The target was a YafQ family toxin from a type II toxin-antitoxin system of Levilactobacillus.

Target sequence: MTKIKIRQTRTFKRELKTLGKQHYPVSLIADCIQAIVTKDNAKKARIHDHALQGQWQGFREFHPARLQKHHGHYDGWIVIYQIDQSILTLTLVTTGSHDVLRIKKKSSF

Starting antibody Fv, numbered sequentially along each chain: VH: EVQLVESGGGLVQPGGSLRLSCAASGFQIFLERVHWVRQAPGKGLEWVASIFQFFGGIYYADSVKGRFTISADTSKNTAYLQMNSLRAEDTAVYYCARWPNTRTPPNGPMYWGQGTLVTVSS VL: DIQMTQSPSSLSASVGDRVTITCRASQSIGNGLAWYQQKPGKAPKLLIYSTHKITSGVPSRFSGSRSGTDFTLTISSLQPEDFATYYCQQYYDHPGGYYTFGQGTKVEIK

The two are predicted to dock like this:
Amino acid sequence: MTKIKIRQTRTFKRELKTLGKQHYPVSLIADCIQAIVTKDNAKKARIHDHALQGQWQGFREFHPARLQKHHGHYDGWIVIYQIDQSILTLTLVTTGSHDVLRIKKKSSF
Amino acid sequence: EVQLVESGGGLVQPGGSLRLSCAASGFQIFLERVHWVRQAPGKGLEWVASIFQFFGGIYYADSVKGRFTISADTSKNTAYLQMNSLRAEDTAVYYCARWPNTRTPPNGPMYWGQGTLVTVSS
Amino acid sequence: DIQMTQSPSSLSASVGDRVTITCRASQSIGNGLAWYQQKPGKAPKLLIYSTHKITSGVPSRFSGSRSGTDFTLTISSLQPEDFATYYCQQYYDHPGGYYTFGQGTKVEIK
């Protein structure tokens, strides 16, 4: 069992509900987080889990739909998250289209 | 290794209450769907309730809505089924289970506990 | 609710026989169907998920198939350890969370 605590921002919770109503396969995010916290390198590579740069430095992103065999029109769907090793906490920050990186700022989280 | 251990079953009178526990190990219940399934003596399997804390999802079969409450304590990695206003028809072995997401291959095996017996009788 | 109608309710067969069990869903569930084996006094074990995918460690004599909303579990050559009750379960990933089981099929060895 991992020691890392999983937290969700208020923004992420709201976005998750919205995507769920739009029939996005939002449960895939939980599977992706499990792969990340158990260090399943094959699944981490499949979802393109990677560190962000620039204004999002210190944050990471992945593509939940890539866990499925057929991504369909959900391939542009991303999740941005952060790990704080000092408090052993993974925070799910925001989710949506890749435009999230241009429109939002990490300081609002 | 993944394990699910139910507890809290027993004999209770109609109209009474009982709380079942499902202690999980080998996975974090926050990230998984955890289910209660029951089987009356000599009968088939009936889904009762599910919790998916990640999504904030709580779901009930119509037969138990308003009487049963599923919850989880993430710090204890334990799910609960609070059963109120019990009826004779609630008599069953109650299993907790974790089962795979159909969208993600392969997610690992389905796991069921050994079950805990609830008897509702006068 | 999605109803699962399983047939037959019971059958008797000899070792080596081909056994077929059917479930019909009351509406489309795509491939969101699993098959379980349950022996007396034990929790159910998953045999097949996603209609036709055999769970690791399950013998290859077990297979699943689909035609529309009709789903079939086949045991190609029945073995003594296959004496059990079998259930189908729909588990299509809906936000509403309905997970219904068929009524079960008891397989008895002659």

All structures and binding effects described here came from computational prediction, not measurement.

## Variant 1

Heavy F52Y/N107D changed CDR-H2 and CDR-H3. F52 had rested against the target's helical S27 and A30, while N107 only grazed target D31 and K43. Predicted binding was much weaker. The antibody shifted, Y52 scarcely reached S27 and A30, D107 made no lasting contact, and heavy N101 lost its hydrogen bond to target S27. The added hydroxyl may have fitted poorly, or the new carboxylate may have been repelled by D31.

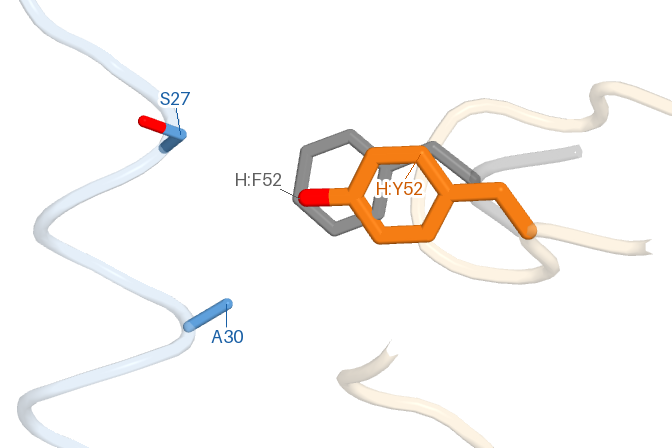
Heavy F52Y near target S27 and A30, with the old side chain in gray, the new one in orange and target residues in blue. Each close-up shows one of several predicted models, with close polar atoms joined by dashes; the text counts only contacts that most of the models share.

## Variant 2

Heavy G26M/F30L, in CDR-H1, was combined with light D93E, in CDR-L3. G26 had no stable contact, F30 lay against target strand residue I6, and D93 hydrogen-bonded to target S27. The combination was predicted to impair binding severely. No reliable binding pose emerged, so contacts could not show which change was responsible.

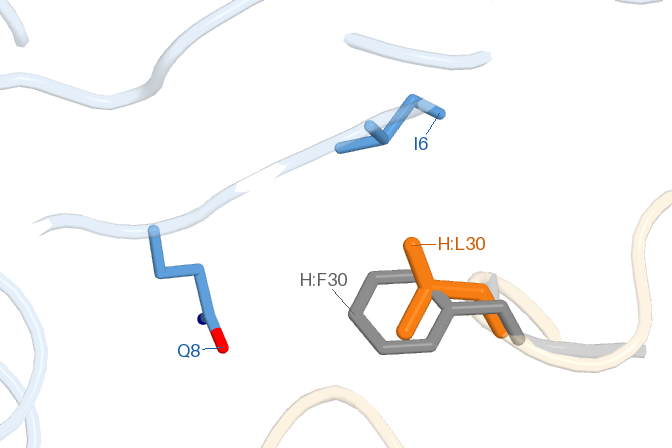
Heavy F30L beside target I6 and Q8.

## Variant 3

Heavy F54L/R103N/T104Y replaced three interface residues. F54, in CDR-H2, had nestled among target F12, L16, I29, A30 and L92, its backbone hydrogen-bonded to Q8. In CDR-H3, R103 touched target P25 and Q68, while T104 met target L28 and L67 and hydrogen-bonded to D31.

The predicted effect was strongly negative, and the antibody could not be placed with confidence. Leucine may have underfilled the hydrophobic patch, although either CDR-H3 change could also have contributed.

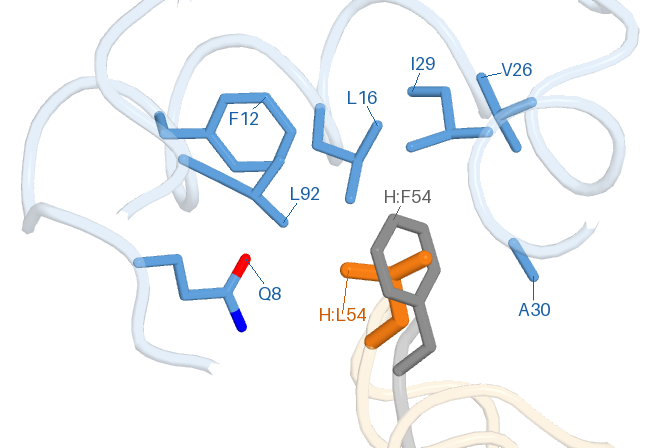
Heavy F54L among target F12, L16, I29, A30 and L92.

## Variant 4

Next came heavy L31Y/F55L/P105N. L31, in CDR-H1, had packed against the target helix at A30, I33 and Q34. F55, in CDR-H2, covered target L16 and V26, and P105, in CDR-H3, brushed target L67. This variant was expected to be a far weaker binder. Its pose was uncertain, but one possibility was that tyrosine was too bulky for the leucine's place on the helix.

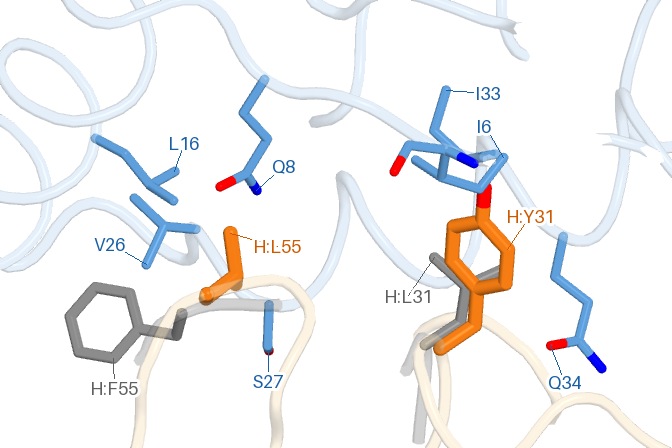
Heavy L31Y/F55L laid onto the earlier design's pose, with target L16, V26, I33 and Q34.

## Variant 5

Heavy L31K/F54V altered the leucine facing target A30, I33 and Q34 and the ring lying among target F12, L16, I29, A30 and L92. The pair was predicted to diminish binding sharply, and it gave no trustworthy pose. A charge against a largely nonpolar surface and a much smaller side chain in the hydrophobic patch were both plausible causes.

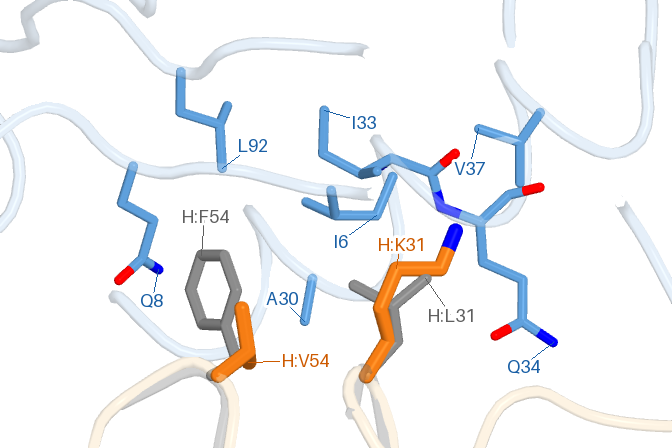
Heavy L31K/F54V superimposed on the earlier design's pose, with target A30, I33, Q34 and L92.

## Variant 6

Heavy F52Y/N101F changed two partners of target S27: F52 had packed against it and A30, and N101, in CDR-H3, had hydrogen-bonded to it. Predicted binding was far weaker. Y52 only skimmed A30 and F101 found no steady partner, although heavy Q28 and L31 gained contact with target I6. Both changes apparently loosened the hold on the helix.

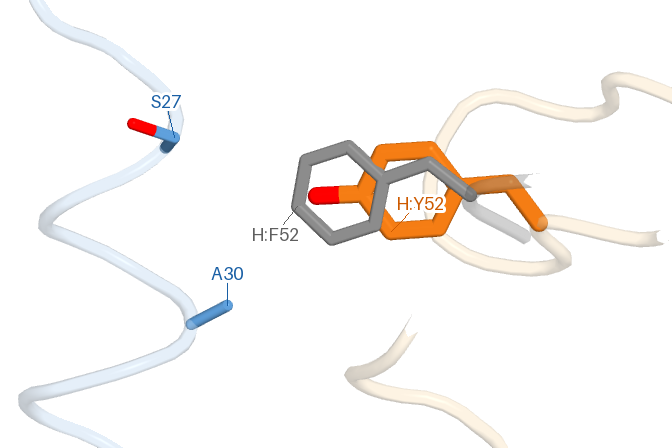
Heavy F52Y next to target S27 and A30.

## Variant 7

In heavy F30Y/R33I/F52Y, the original F30 had contacted target I6, R33 had grazed S27, and F52 had covered S27 and A30. The predicted effect was negative.

Y30 kept I6 and added a hydrogen bond to target Q8, I33 made no stable contact, and Y52 again sat loosely. Heavy Q28, L31 and F55 gained some packing, but heavy F54 lost target F12 and heavy N101 lost its bond to S27. The recurring loss of packing suggested that tyrosine suited position 52 poorly, though it was never tried alone.

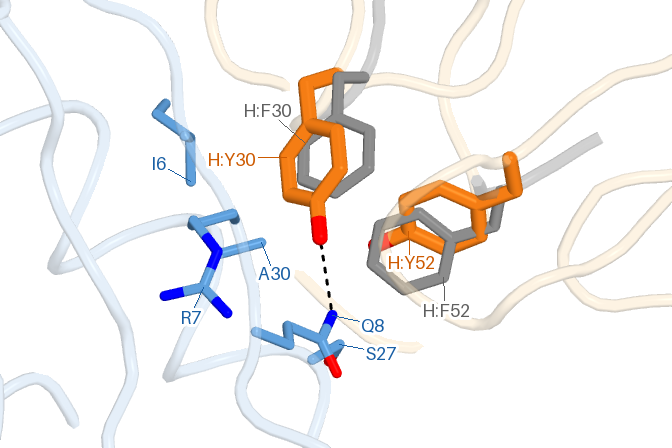
Heavy F30Y/F52Y with target I6, Q8, S27 and A30.

## Variant 8

Heavy E32A shortened a CDR-H1 glutamate that had only brushed target Q34. It was predicted to improve binding, and this variant replaced the starting antibody as the working design.

A32 made no steady contact, but the pose shifted. Heavy Q28 now packed against target T2, heavy L31 against I6 and heavy N101 against D31. N101 gave up its bond to target S27, which was evidently dispensable, and heavy T104 left target L28. Removing a charge with no good partner probably let the neighboring residues settle more favorably.

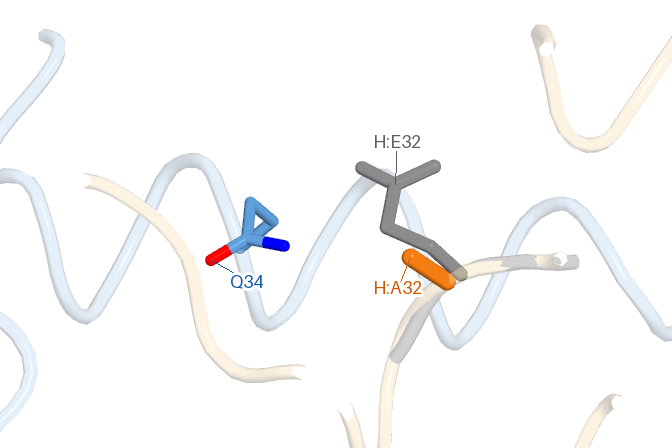
Heavy E32A beside target Q34.

## Variant 9

Heavy F55L/P105T exchanged the ring on target L16 and V26 and a proline that now lightly touched target Q68. Predicted binding was stronger, and both changes joined the working design.

L55 retained L16 and V26 and added target S27, while T105 had no lasting contact. Heavy F30 and F54 lost their interactions with target Q8. Leucine may have fitted the helical surface better, or replacing proline may have relaxed CDR-H3. Since F55L also appeared in variant 4, its companions there became the likelier causes of that loss.

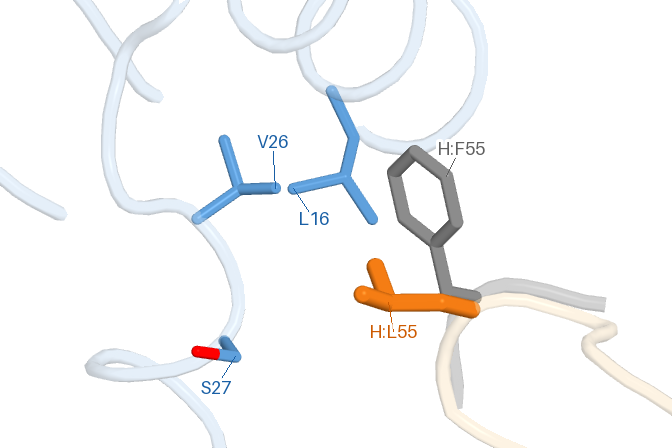
Heavy F55L against target L16, V26 and S27.

## Variant 10

Heavy Q28D/F30G/F54N added a negative charge and removed two rings. Q28, in CDR-H1, had hydrogen-bonded to the backbone of target M1, T2 and I4, and through its own backbone to Q34. F30 covered target I6, and F54 met target F12, L16, I29 and A30. The result was expected to be a much weaker binder. No dependable pose was found, perhaps because so much nonpolar surface had been removed at once.

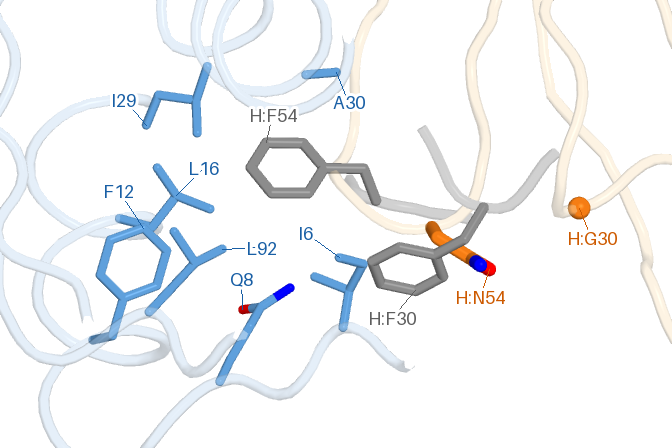
Heavy F30G/F54N with target I6, F12, L16, I29 and A30.

## Variant 11

Heavy Q28M/F54Y/N101S changed the glutamine bonded to the target's N-terminal backbone, the ring in the hydrophobic patch, and the asparagine now hydrogen-bonded to target D31. These changes were predicted to impair binding greatly, and the pose was unresolved. Methionine's inability to replace the amide's hydrogen bonds may have mattered, as may the cost of burying a tyrosine hydroxyl among nonpolar residues.

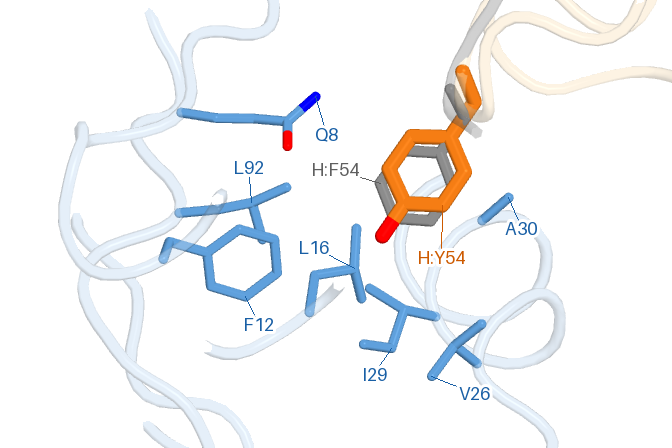
Heavy F54Y among target F12, L16, I29, A30 and L92.

## Variant 12

Heavy Q28T/N101G/P109L shortened the residues bonded to the target's N-terminal backbone and to its D31, and replaced a CDR-H3 proline with no stable target contact. The predicted effect was large and negative.

T28 kept only its backbone bond to target Q34, and G101 hardly reached D31. Heavy T102 gained packing with target L28 and D31, and heavy T104 bonded to the backbone of target L67. Threonine was probably too short to reach the N-terminal segment, and P109 may have helped to shape its own loop.

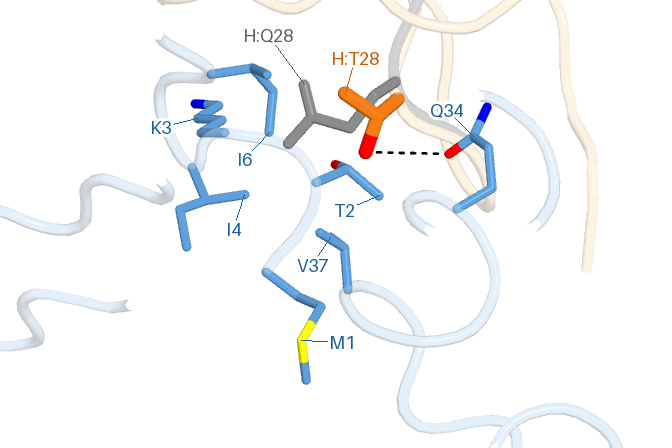
Heavy Q28T near target M1, T2, I4 and Q34.

## Variant 13

Heavy Q28K/N101G/T102A again replaced Q28, the partner of target M1, T2, I4 and Q34, and N101, the partner of D31. T102 had only skimmed target S27, L28 and D31. The changes were predicted to boost binding, and all three entered the working design.

K28 hydrogen-bonded to the backbone of T2 and I4, packed against T2 and kept the backbone bond to Q34. G101 and A102 had no steady contacts. With no new interactions, the contacts did not explain the gain. However, N101G was shared with variant 12, which pointed to Q28T or P109L as the problem there.

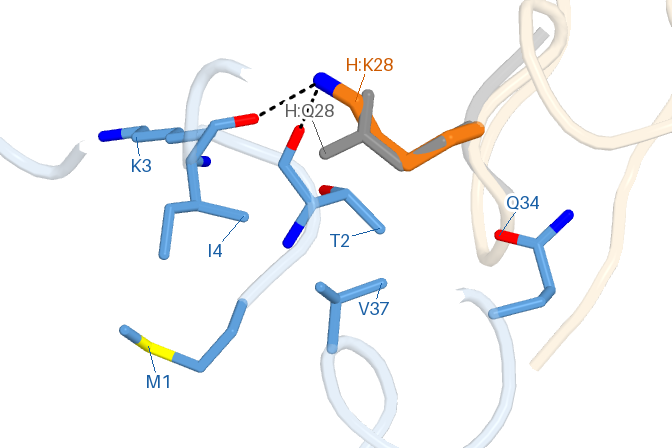
Heavy Q28K alongside target M1, T2, I4 and Q34.

## Variant 14

Heavy K28N/F30L put smaller side chains in place of the lysine holding target T2 and I4 and the ring on target I6. This variant was expected to be a weaker binder. N28 kept the bonds to target I4 and Q34 but lost T2. L30 still touched I6, and heavy F54 gained target L92. Shorter reach at position 28 was a likely cause, though the smaller surface of L30 could have contributed.

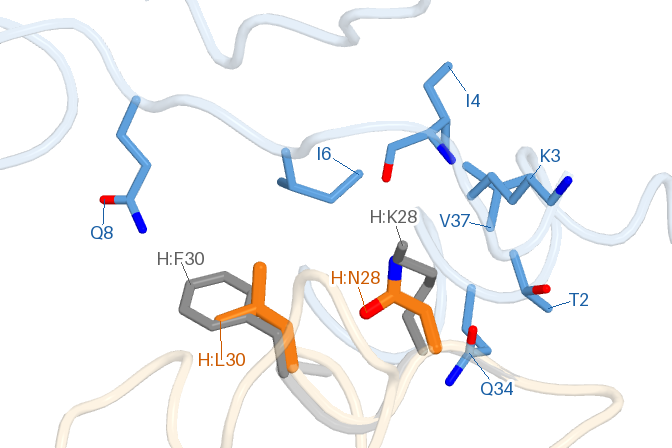
Heavy K28N/F30L with target T2, I4, I6 and Q34.

## Variant 15

Heavy G26S/F52I/F54M altered a glycine grazing target T2 and T38, the ring on target S27 and A30, and the ring on target L16, I29 and A30. Predicted binding was very much weaker, with no convincing pose. Aliphatic side chains may have failed to reproduce the flat packing of the two rings, although an effect of G26S could not be excluded.

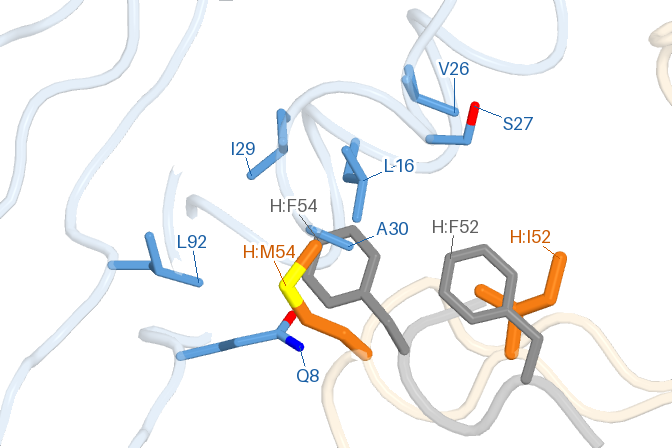
Heavy F52I/F54M near target L16, S27, I29 and A30.

## Variant 16

Heavy L31F/F52Y/L55V changed residues facing the target's helices. L31 had met A30, I33 and Q34, F52 had met S27 and A30, and L55 had met L16, V26 and S27. Together they were predicted to diminish binding heavily. No reliable pose was available to inspect, but added bulk at 31 and 52 and reduced reach at 55 could each have spoiled the fit.

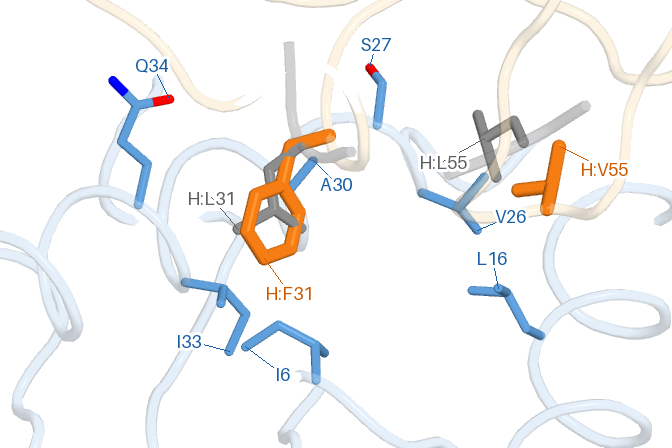
Heavy L31F/L55V with target L16, V26, S27, A30, I33 and Q34.

## Variant 17

Heavy F54W enlarged the ring resting on target L16, I29 and A30. This single change was predicted to impair binding.

W54 kept I29 and A30 and reached target Q8 and L92, but lost L16. Heavy K28 gained target V37 and heavy T105 bonded to target D31, whereas heavy F30 lost target I6 and heavy L55 lost target V26. The larger indole seemed to fit only by displacing neighboring hydrophobic contacts.

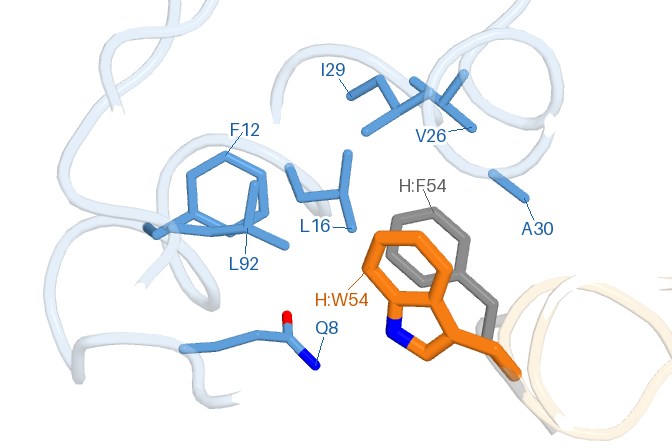
Heavy F54W among target Q8, L16, I29, A30 and L92.

## The resulting design and its lessons

Variant 13 was the best design overall, carrying heavy Q28K/E32A/F55L/N101G/T102A/P105T with an unchanged light chain. Its interface was modelled with confidence, and it was expected to be a much stronger binder than the starting antibody.

Final sequence: VH: EVQLVESGGGLVQPGGSLRLSCAASGFKIFLARVHWVRQAPGKGLEWVASIFQFLGGIYYADSVKGRFTISADTSKNTAYLQMNSLRAEDTAVYYCARWPGARTTPNGPMYWGQGTLVTVSS VL: DIQMTQSPSSLSASVGDRVTITCRASQSIGNGLAWYQQKPGKAPKLLIYSTHKITSGVPSRFSGSRSGTDFTLTISSLQPEDFATYYCQQYYDHPGGYYTFGQGTKVEIK

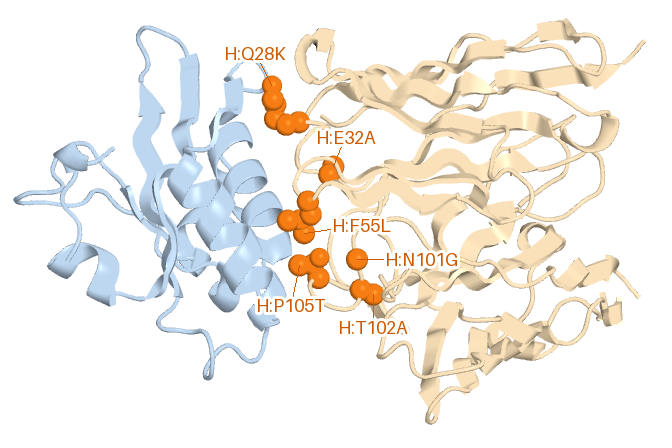
The whole final complex, with the target in pale blue, the antibody in pale orange and side chains that differ from the start as orange spheres.

The predictions favored a closely fitted hydrophobic core built from CDR-H1 and CDR-H2. Phenylalanine was preferred at heavy 30 against target I6, at heavy 52 against S27 and A30, and at heavy 54 against L16, I29 and A30. Leucine suited heavy 31 against target A30, I33 and Q34, and heavy 55 against L16, V26 and S27.

Around that core, they favored a long hydrogen-bond donor at heavy 28, lysine or glutamine, to reach the target's N-terminal backbone, and alanine over glutamate at heavy 32. In CDR-H3, small residues were accommodated at 101 and 102, while T104 hydrogen-bonded to target S27, packed against L28 and bonded through its backbone to Q68.

Only heavy E32A and F54W were tried alone, so the other preferences rested on combinations. Within that limit, the predictions favored avoiding short side chains at heavy 28, aromatic or charged ones at 31, tyrosine at 52, and every tested replacement for the phenylalanine at 54, whether smaller, more polar or larger.